# Editing a nanobody against a DUF1033 family protein

Target, a DUF1033 family protein: MYEVVYMKADFEPWWMFEEWREYSVTSKTFTDSQSMQEHLQQLIEEMLPQFDYYEHRKGCFHAFWSDSEKHYCEGCEGDSQIYHGIIVLFNDRPNLS

Starting nanobody (VHH): QVQLVESGGGLVQPGGSLRLSCAASRSISSIFEVGWYRQAPGKERESVASHYTSGHTKYADSVKGRFTISRDNAKNTVYLQMNSLKPEDTAVYYCTTSDLFGDDRSWGQGTQVTVSS

The two are predicted to dock like this:
């Protein structure tokens, strides 16, 4: 069971902090790798032009961001960077290559 | 795994230009990401420019407007055109590729770029 999770948070998805699912916006599940890969590729291609920066790690973590998208973080006494993240899971674990 | 060979580095004065080339051992037309990283002495390797199969590009803030990445699928070659070079651009430049769903990133051996007055 593959899952592609889109999340929006003030940290990059590869940290996978314990409460990371609280930042999930949408997700979609797949029974086969090919359908998952087609969906992921389409999602990334849609997001690439929307953001200034993109980084991906380990075949399963993706982060998109722009310097202009921040939110005030009271605990930080300033603005925090917002990341649009994608995590690919296989059986509830990161889909590591 | 892709084998990558960089060329075109050298010594250049501030304000000058260089064009780096990277020859790939297999077709790059289907490779999700091709790009350039650089590493100055005593610093971590950093992303400079990336080119994706969609045609979209990304640049580090420090080089935006001065550097241009391109790929020539017919020649299996990635280029980095570097204009308005500054001493802080001095580094070893590495060609890199990354598939969306594949193994770790592939790296070339690097080519030295030195910008000195």

The target site combined a helical face (including M36, Q37, L40, Q41, I44 and L48), a strand carrying Y53, Y54 and H56, and loops around G59 and L96. Numbering is sequential along each chain and follows no antibody scheme.

All structures and outcomes here were computed, not measured. Each round edited the template, meaning the best nanobody so far.

## Round 1: positions 52 and 99

With Y to T at position 52 and D to G at position 99, predicted recognition deteriorated sharply. In CDR2, Y52 had rested against target L48 and Y54, while D99 in CDR3 had only grazed target H56. No reliable pose emerged. Losing the ring was a plausible cause, though the edits were not separated.

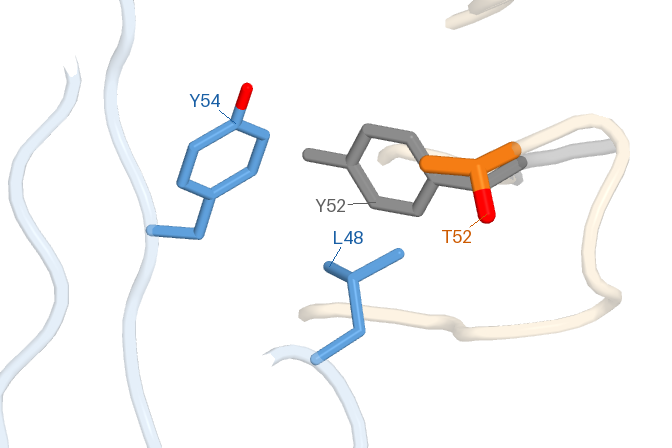
Y to T at position 52, overlaid on the template pose near target L48 and Y54, with the old side chain gray, the new one orange and target residues blue. These views use one predicted model apiece and draw its polar contacts as dashes; the text follows the consensus of the predictions, so the two can differ.

## Round 2: positions 52 and 101

The short version for Y to L at position 52 plus F to L at position 101: likely much worse binding. Two rings went at once, one from target L48 and Y54, the other, in CDR3, from target Q37 and L40. The variant could not be placed confidently, so its contacts were unknown.

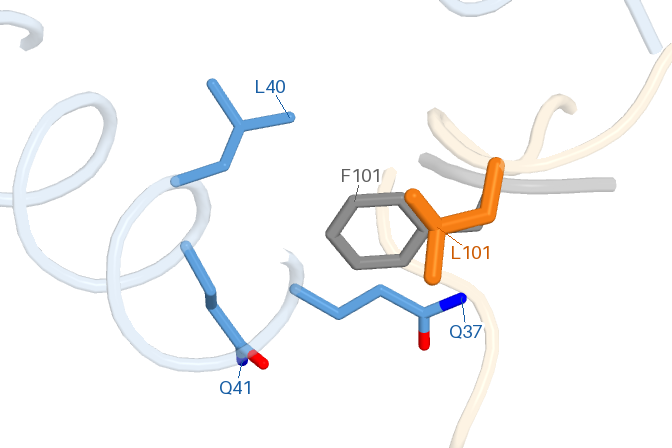
F to L at position 101, overlaid on the template pose beside target Q37, L40 and Q41.

## Round 3: position 32

When F to N at position 32 was applied, modelled binding weakened greatly, leaving no dependable pose. This CDR1 phenylalanine had bridged the target's helix and strand through I44, Y54 and H56. A small polar amide probably could not cover that largely hydrophobic patch.

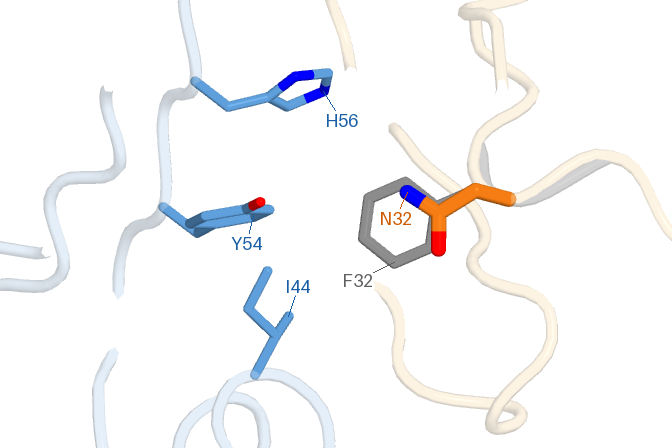
F to N at position 32, overlaid on the template pose against target I44, Y54 and H56.

## Round 4: positions 101 and 103

The variant with F to L at position 101 and D to Q at position 103 was expected to bind more tightly, and it became the template. L101 kept target Q37 and exchanged L40 for M36, a good nonpolar partner for leucine. D103 had lacked a steady partner, whereas Q103 lay against target K58 and L96 and hydrogen-bonded to the L96 backbone.

Binder G102 also gained a backbone-to-backbone hydrogen bond with target G59, while binder L100 lost target Q41.

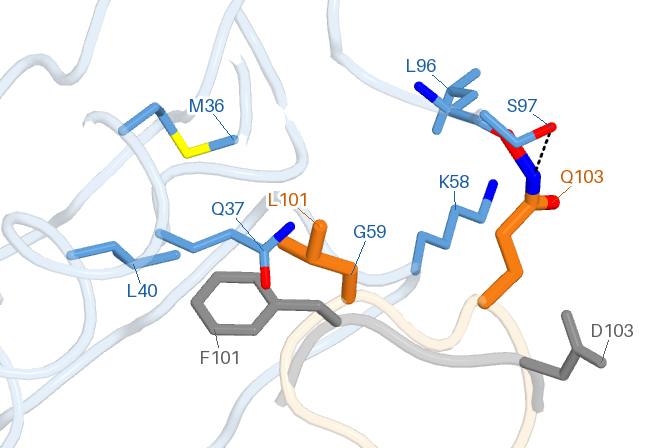
F to L at position 101 and D to Q at position 103, with target M36, Q37, L40, K58 and L96.

## Round 5: position 103

With Q to D at position 103, predicted recognition deteriorated, so Q103 stayed. Aspartate only brushed target K58 and lost both packing and hydrogen bonding to target L96. Glutamine's reach and donor amide apparently mattered more than a negative charge near the lysine.

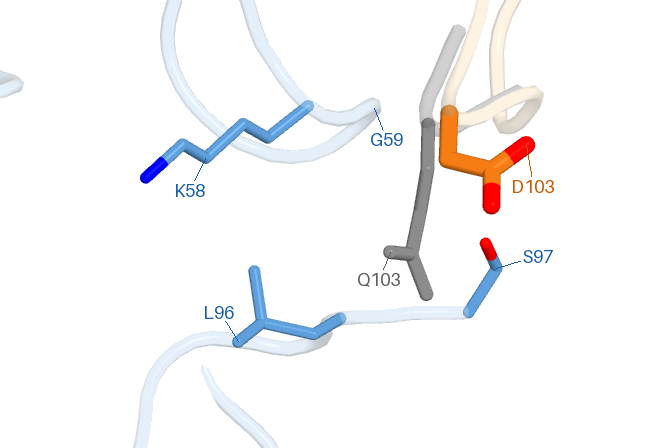
Q to D at position 103, with target K58, G59, L96 and S97.

## Round 6: position 102

For G to A at position 102, the verdict was likely better binding, and A102 joined the template. The backbone bond to target G59 was present before and after, so contacts did not explain the gain. Alanine may have steadied the loop by limiting its flexibility.

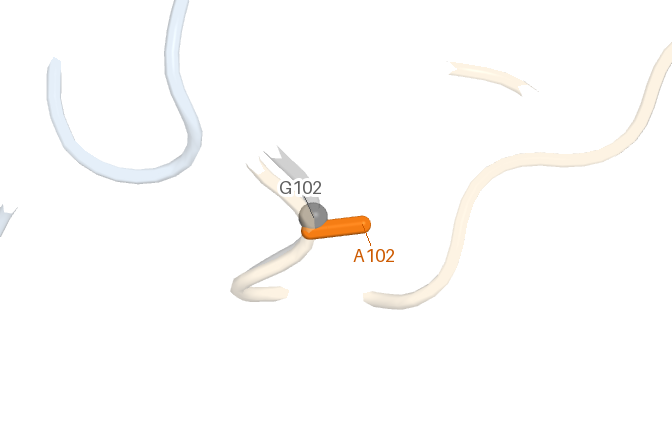
G to A at position 102, with no target residue near enough to draw.

## Round 7: position 32

When F to A at position 32 was applied, computed binding weakened drastically and no trustworthy pose remained. A methyl group presumably could not span target I44, Y54 and H56 as the ring had. Together with round 3, this suggested that lost bulk hurt whether the replacement was polar or not.

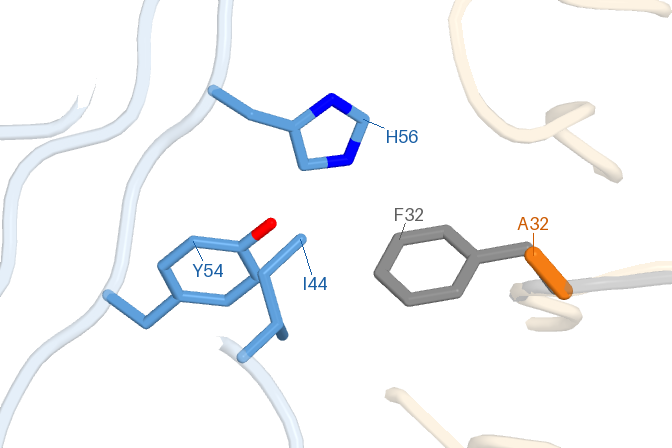
F to A at position 32, overlaid on the template pose against target I44, Y54 and H56.

## Round 8: positions 98 and 105

The variant with S to Q at position 98 and R to K at position 105 was predicted to bind more tightly, and both CDR3 edits were carried forward. Q98 settled against target H56, which serine had hardly reached. K105 only skimmed that histidine, giving up arginine's hydrogen bond, while binder E33 added packing to its own bond there. Snugger contact may have outweighed the lost bond, but neither edit was tested alone.

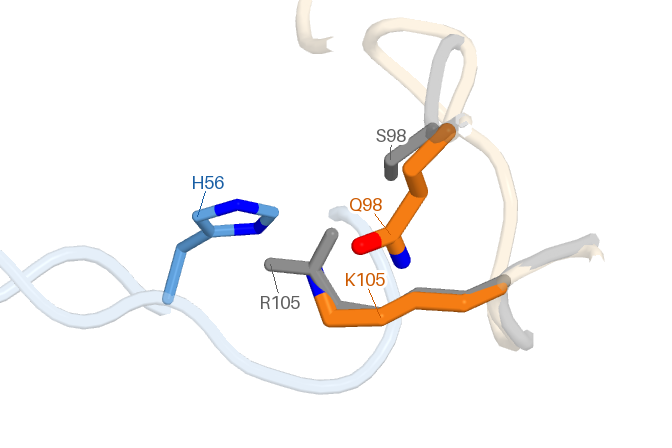
S to Q at position 98 and R to K at position 105, around target H56.

## Round 9: position 98

With Q to R at position 98, modelled recognition deteriorated. Arginine still touched target H56 and even added hydrogen bonds to its side chain and backbone. However, binder F32 and E33 both lost their hold on that histidine, suggesting that the longer side chain displaced more useful contacts than it made.

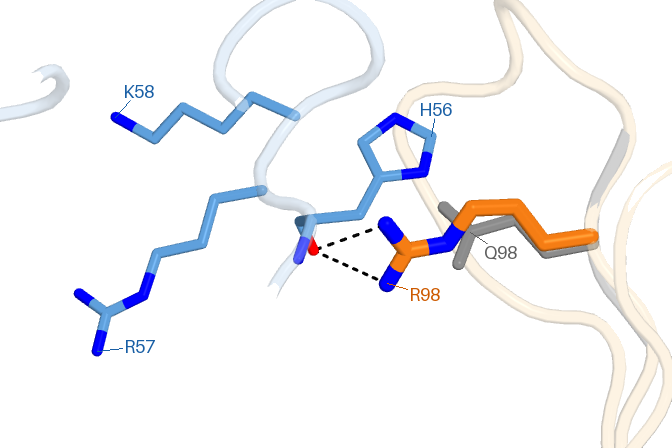
Q to R at position 98, with target H56, R57 and K58.

## Round 10: positions 53 and 54

The short version for T to V at position 53 plus S to T at position 54, both in CDR2: likely worse binding. Valine, lacking a hydroxyl, replaced a hydrogen bond to target Q41 with simple packing, while T54 stayed on target E45. Binder K58 and D61 also lost packing against target D52 and Y53, respectively. Any of these losses could have contributed.

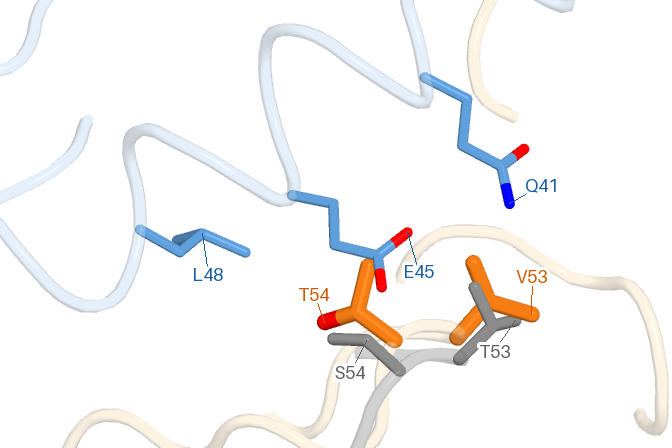
T to V at position 53 and S to T at position 54, with target Q41, E45 and L48.

## Round 11: positions 52 and 101

When Y to N at position 52 and L to F at position 101 were applied, predicted binding weakened severely, with no credible pose. Y52 had covered target L48 and Y54, and L101 target M36 and Q37. Since the starting design had docked with F101, the missing tyrosine was the stronger suspect.

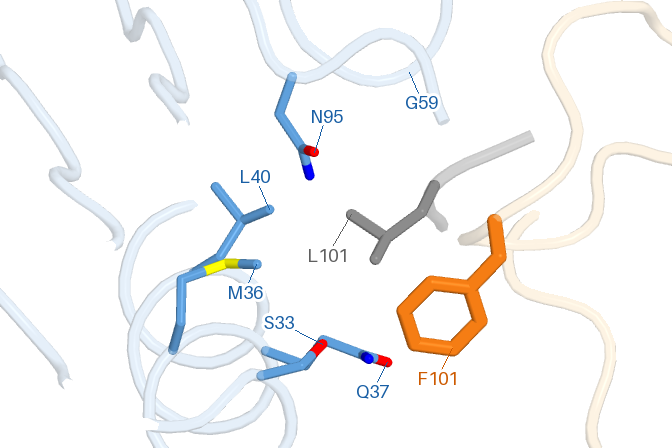
L to F at position 101, overlaid on the template pose near target M36, Q37 and L40.

## Round 12: positions 101 and 103

The variant with L to F at position 101 and Q to D at position 103 was expected to bind less tightly than the template. F101 added target L40, and D103 bonded to target S97 in place of glutamine's contacts with K58 and L96. Binder L100 lost target Q37, and framework D61 stopped packing against target Y53 and sat near the like-charged target D67. The result agreed with round 5 but left phenylalanine's share unclear.

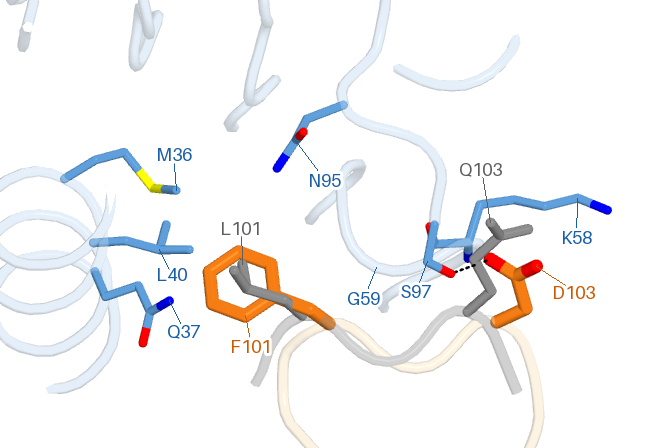
L to F at position 101 and Q to D at position 103, with target M36, Q37, L40, K58 and S97.

## Round 13: positions 102 and 103

With A to G at position 102 and Q to D at position 103, computed recognition deteriorated. G102 lost the backbone bond to target G59, and D103 kept target K58 but not L96. Glycine had made that bond in round 4, so its loss here may have reflected a looser loop with both edits present.

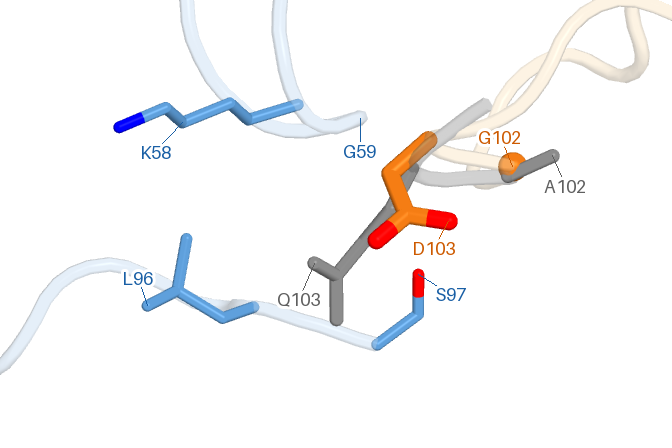
A to G at position 102 and Q to D at position 103, with target K58, G59, L96 and S97.

## Round 14: positions 101 and 105

For L to Y at position 101 plus K to L at position 105, the verdict was likely far worse binding. Y101 traded target M36 for L40 and hydrogen-bonded to the target Q37 backbone, while L105 lost lysine's faint touch on target H56. Binder E33 and L100 lost packing against target H56 and Q37, respectively. The new bond apparently did not offset these disturbances.

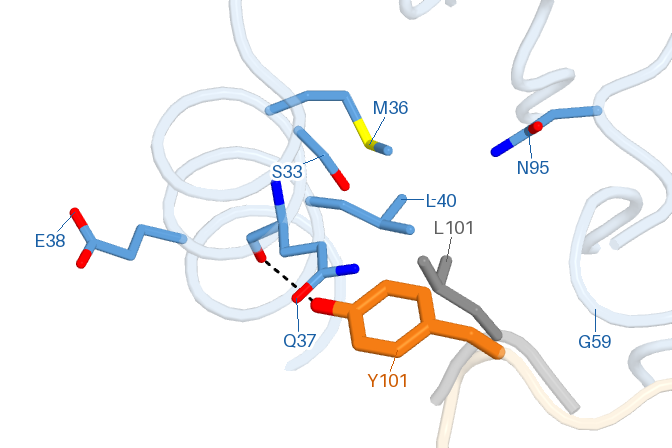
L to Y at position 101, with target M36, Q37 and L40.

## Round 15: positions 101 and 102

When L to F at position 101 and A to G at position 102 were applied, predicted binding weakened. F101 added target L40 and G102 kept the bond to target G59, but binder L100 and D61 changed just as in round 12. Every ring tried in place of L101 that gave a pose had coincided with L100 leaving target Q37, hinting at crowding.

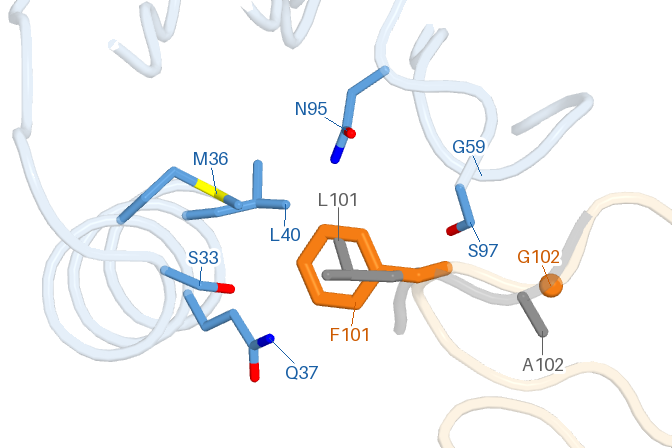
L to F at position 101 and A to G at position 102, with target M36, Q37, L40 and G59.

## Round 16: positions 52 and 100

The variant with Y to H at position 52 and L to F at position 100 was predicted to bind far less tightly and had no convincing pose. Histidine offered target L48 and Y54 a smaller, more polar ring, and phenylalanine may have been too bulky for leucine's place against target Q37, L40 and Q41. The two effects could not be separated.

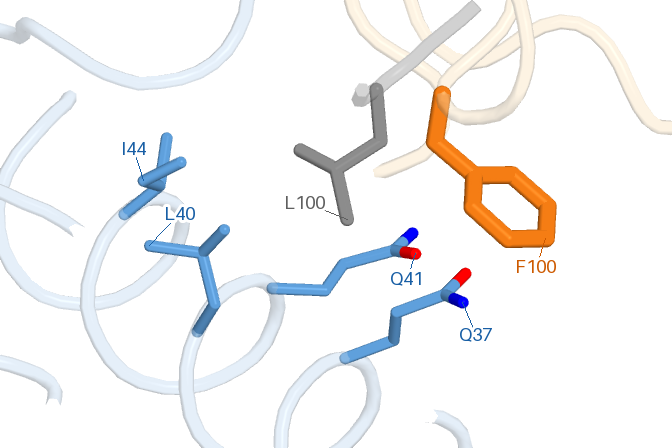
L to F at position 100, overlaid on the template pose beside target Q37, L40, Q41 and I44.

## Round 17: position 52

With Y to T at position 52 alone, modelled recognition deteriorated steeply. Threonine reached target L48 but not Y54. Binder K58 picked up contact with that tyrosine, and binder D61 came near the negative target D67. This isolated the cost of replacing Y52, probably through lost aromatic packing.

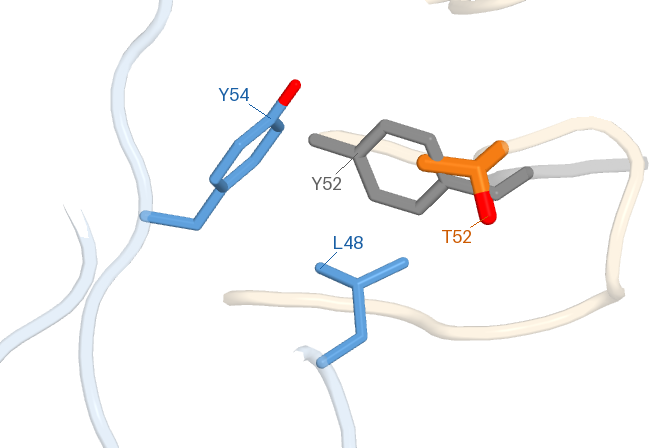
Y to T at position 52, with target L48 and Y54.

## Round 18: positions 52 and 54

The short version for Y to F at position 52 plus S to Q at position 54: likely much worse binding. F52 kept target L48 and Y54, and Q54 kept target E45, so local contacts did not explain it. Farther away, binder E33 lost its hydrogen bond and packing with target H56. Either the missing hydroxyl or the larger Q54 could have been responsible.

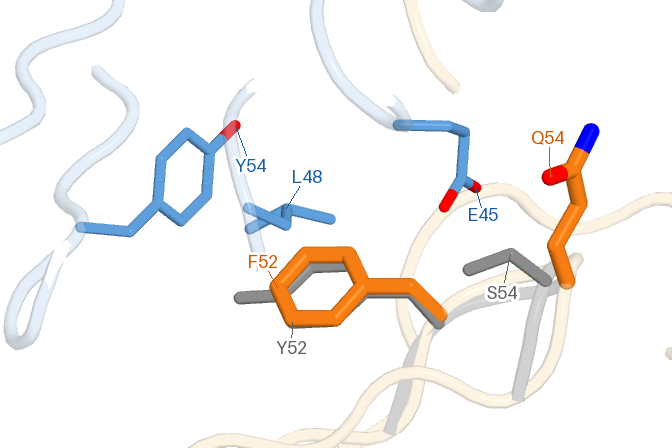
Y to F at position 52 and S to Q at position 54, with target E45, L48 and Y54.

## The resulting design and what the target wants

The best design was the template from round 8, carrying Q98, L101, A102, Q103 and K105, all in CDR3. It had a confidently modelled interface and was predicted to bind far better than the start.

Final sequence: QVQLVESGGGLVQPGGSLRLSCAASRSISSIFEVGWYRQAPGKERESVASHYTSGHTKYADSVKGRFTISRDNAKNTVYLQMNSLKPEDTAVYYCTTQDLLAQDKSWGQGTQVTVSS

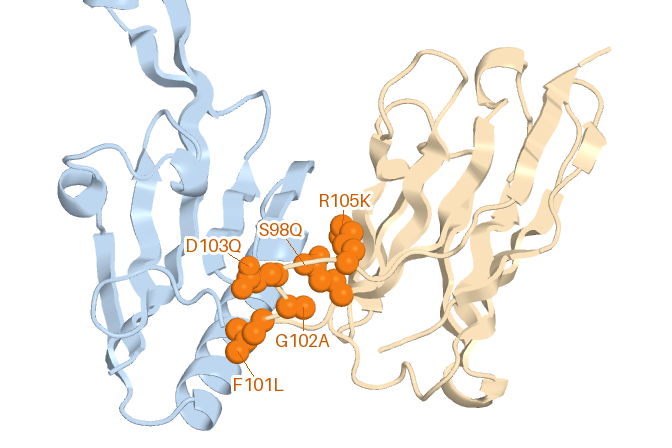
The whole final complex, with the target pale blue, the binder pale orange and side chains that differ from the start as orange spheres.

The predictions favor two aromatic anchors: F32 against target I44, Y54 and H56, and Y52 against target L48 and Y54. In CDR3 they favor leucines at 100 and 101 along the target helix, alanine at 102 with its backbone bonded to target G59, and glutamine at 103 reaching the target L96 backbone.

Polar support came from binder E33 and Q98 at target H56, binder T53 at target Q41, and binder D61 at target Y53. Binder H56 lay against target L48 and P49, and binder K58 bonded to the target L48 and F51 backbones, though neither was edited.

The predictions argue against shrinking either anchor, aspartate at 103, arginine at 98 and, less certainly, rings at 101. An added hydrogen bond tended not to pay when established contacts were lost alongside it.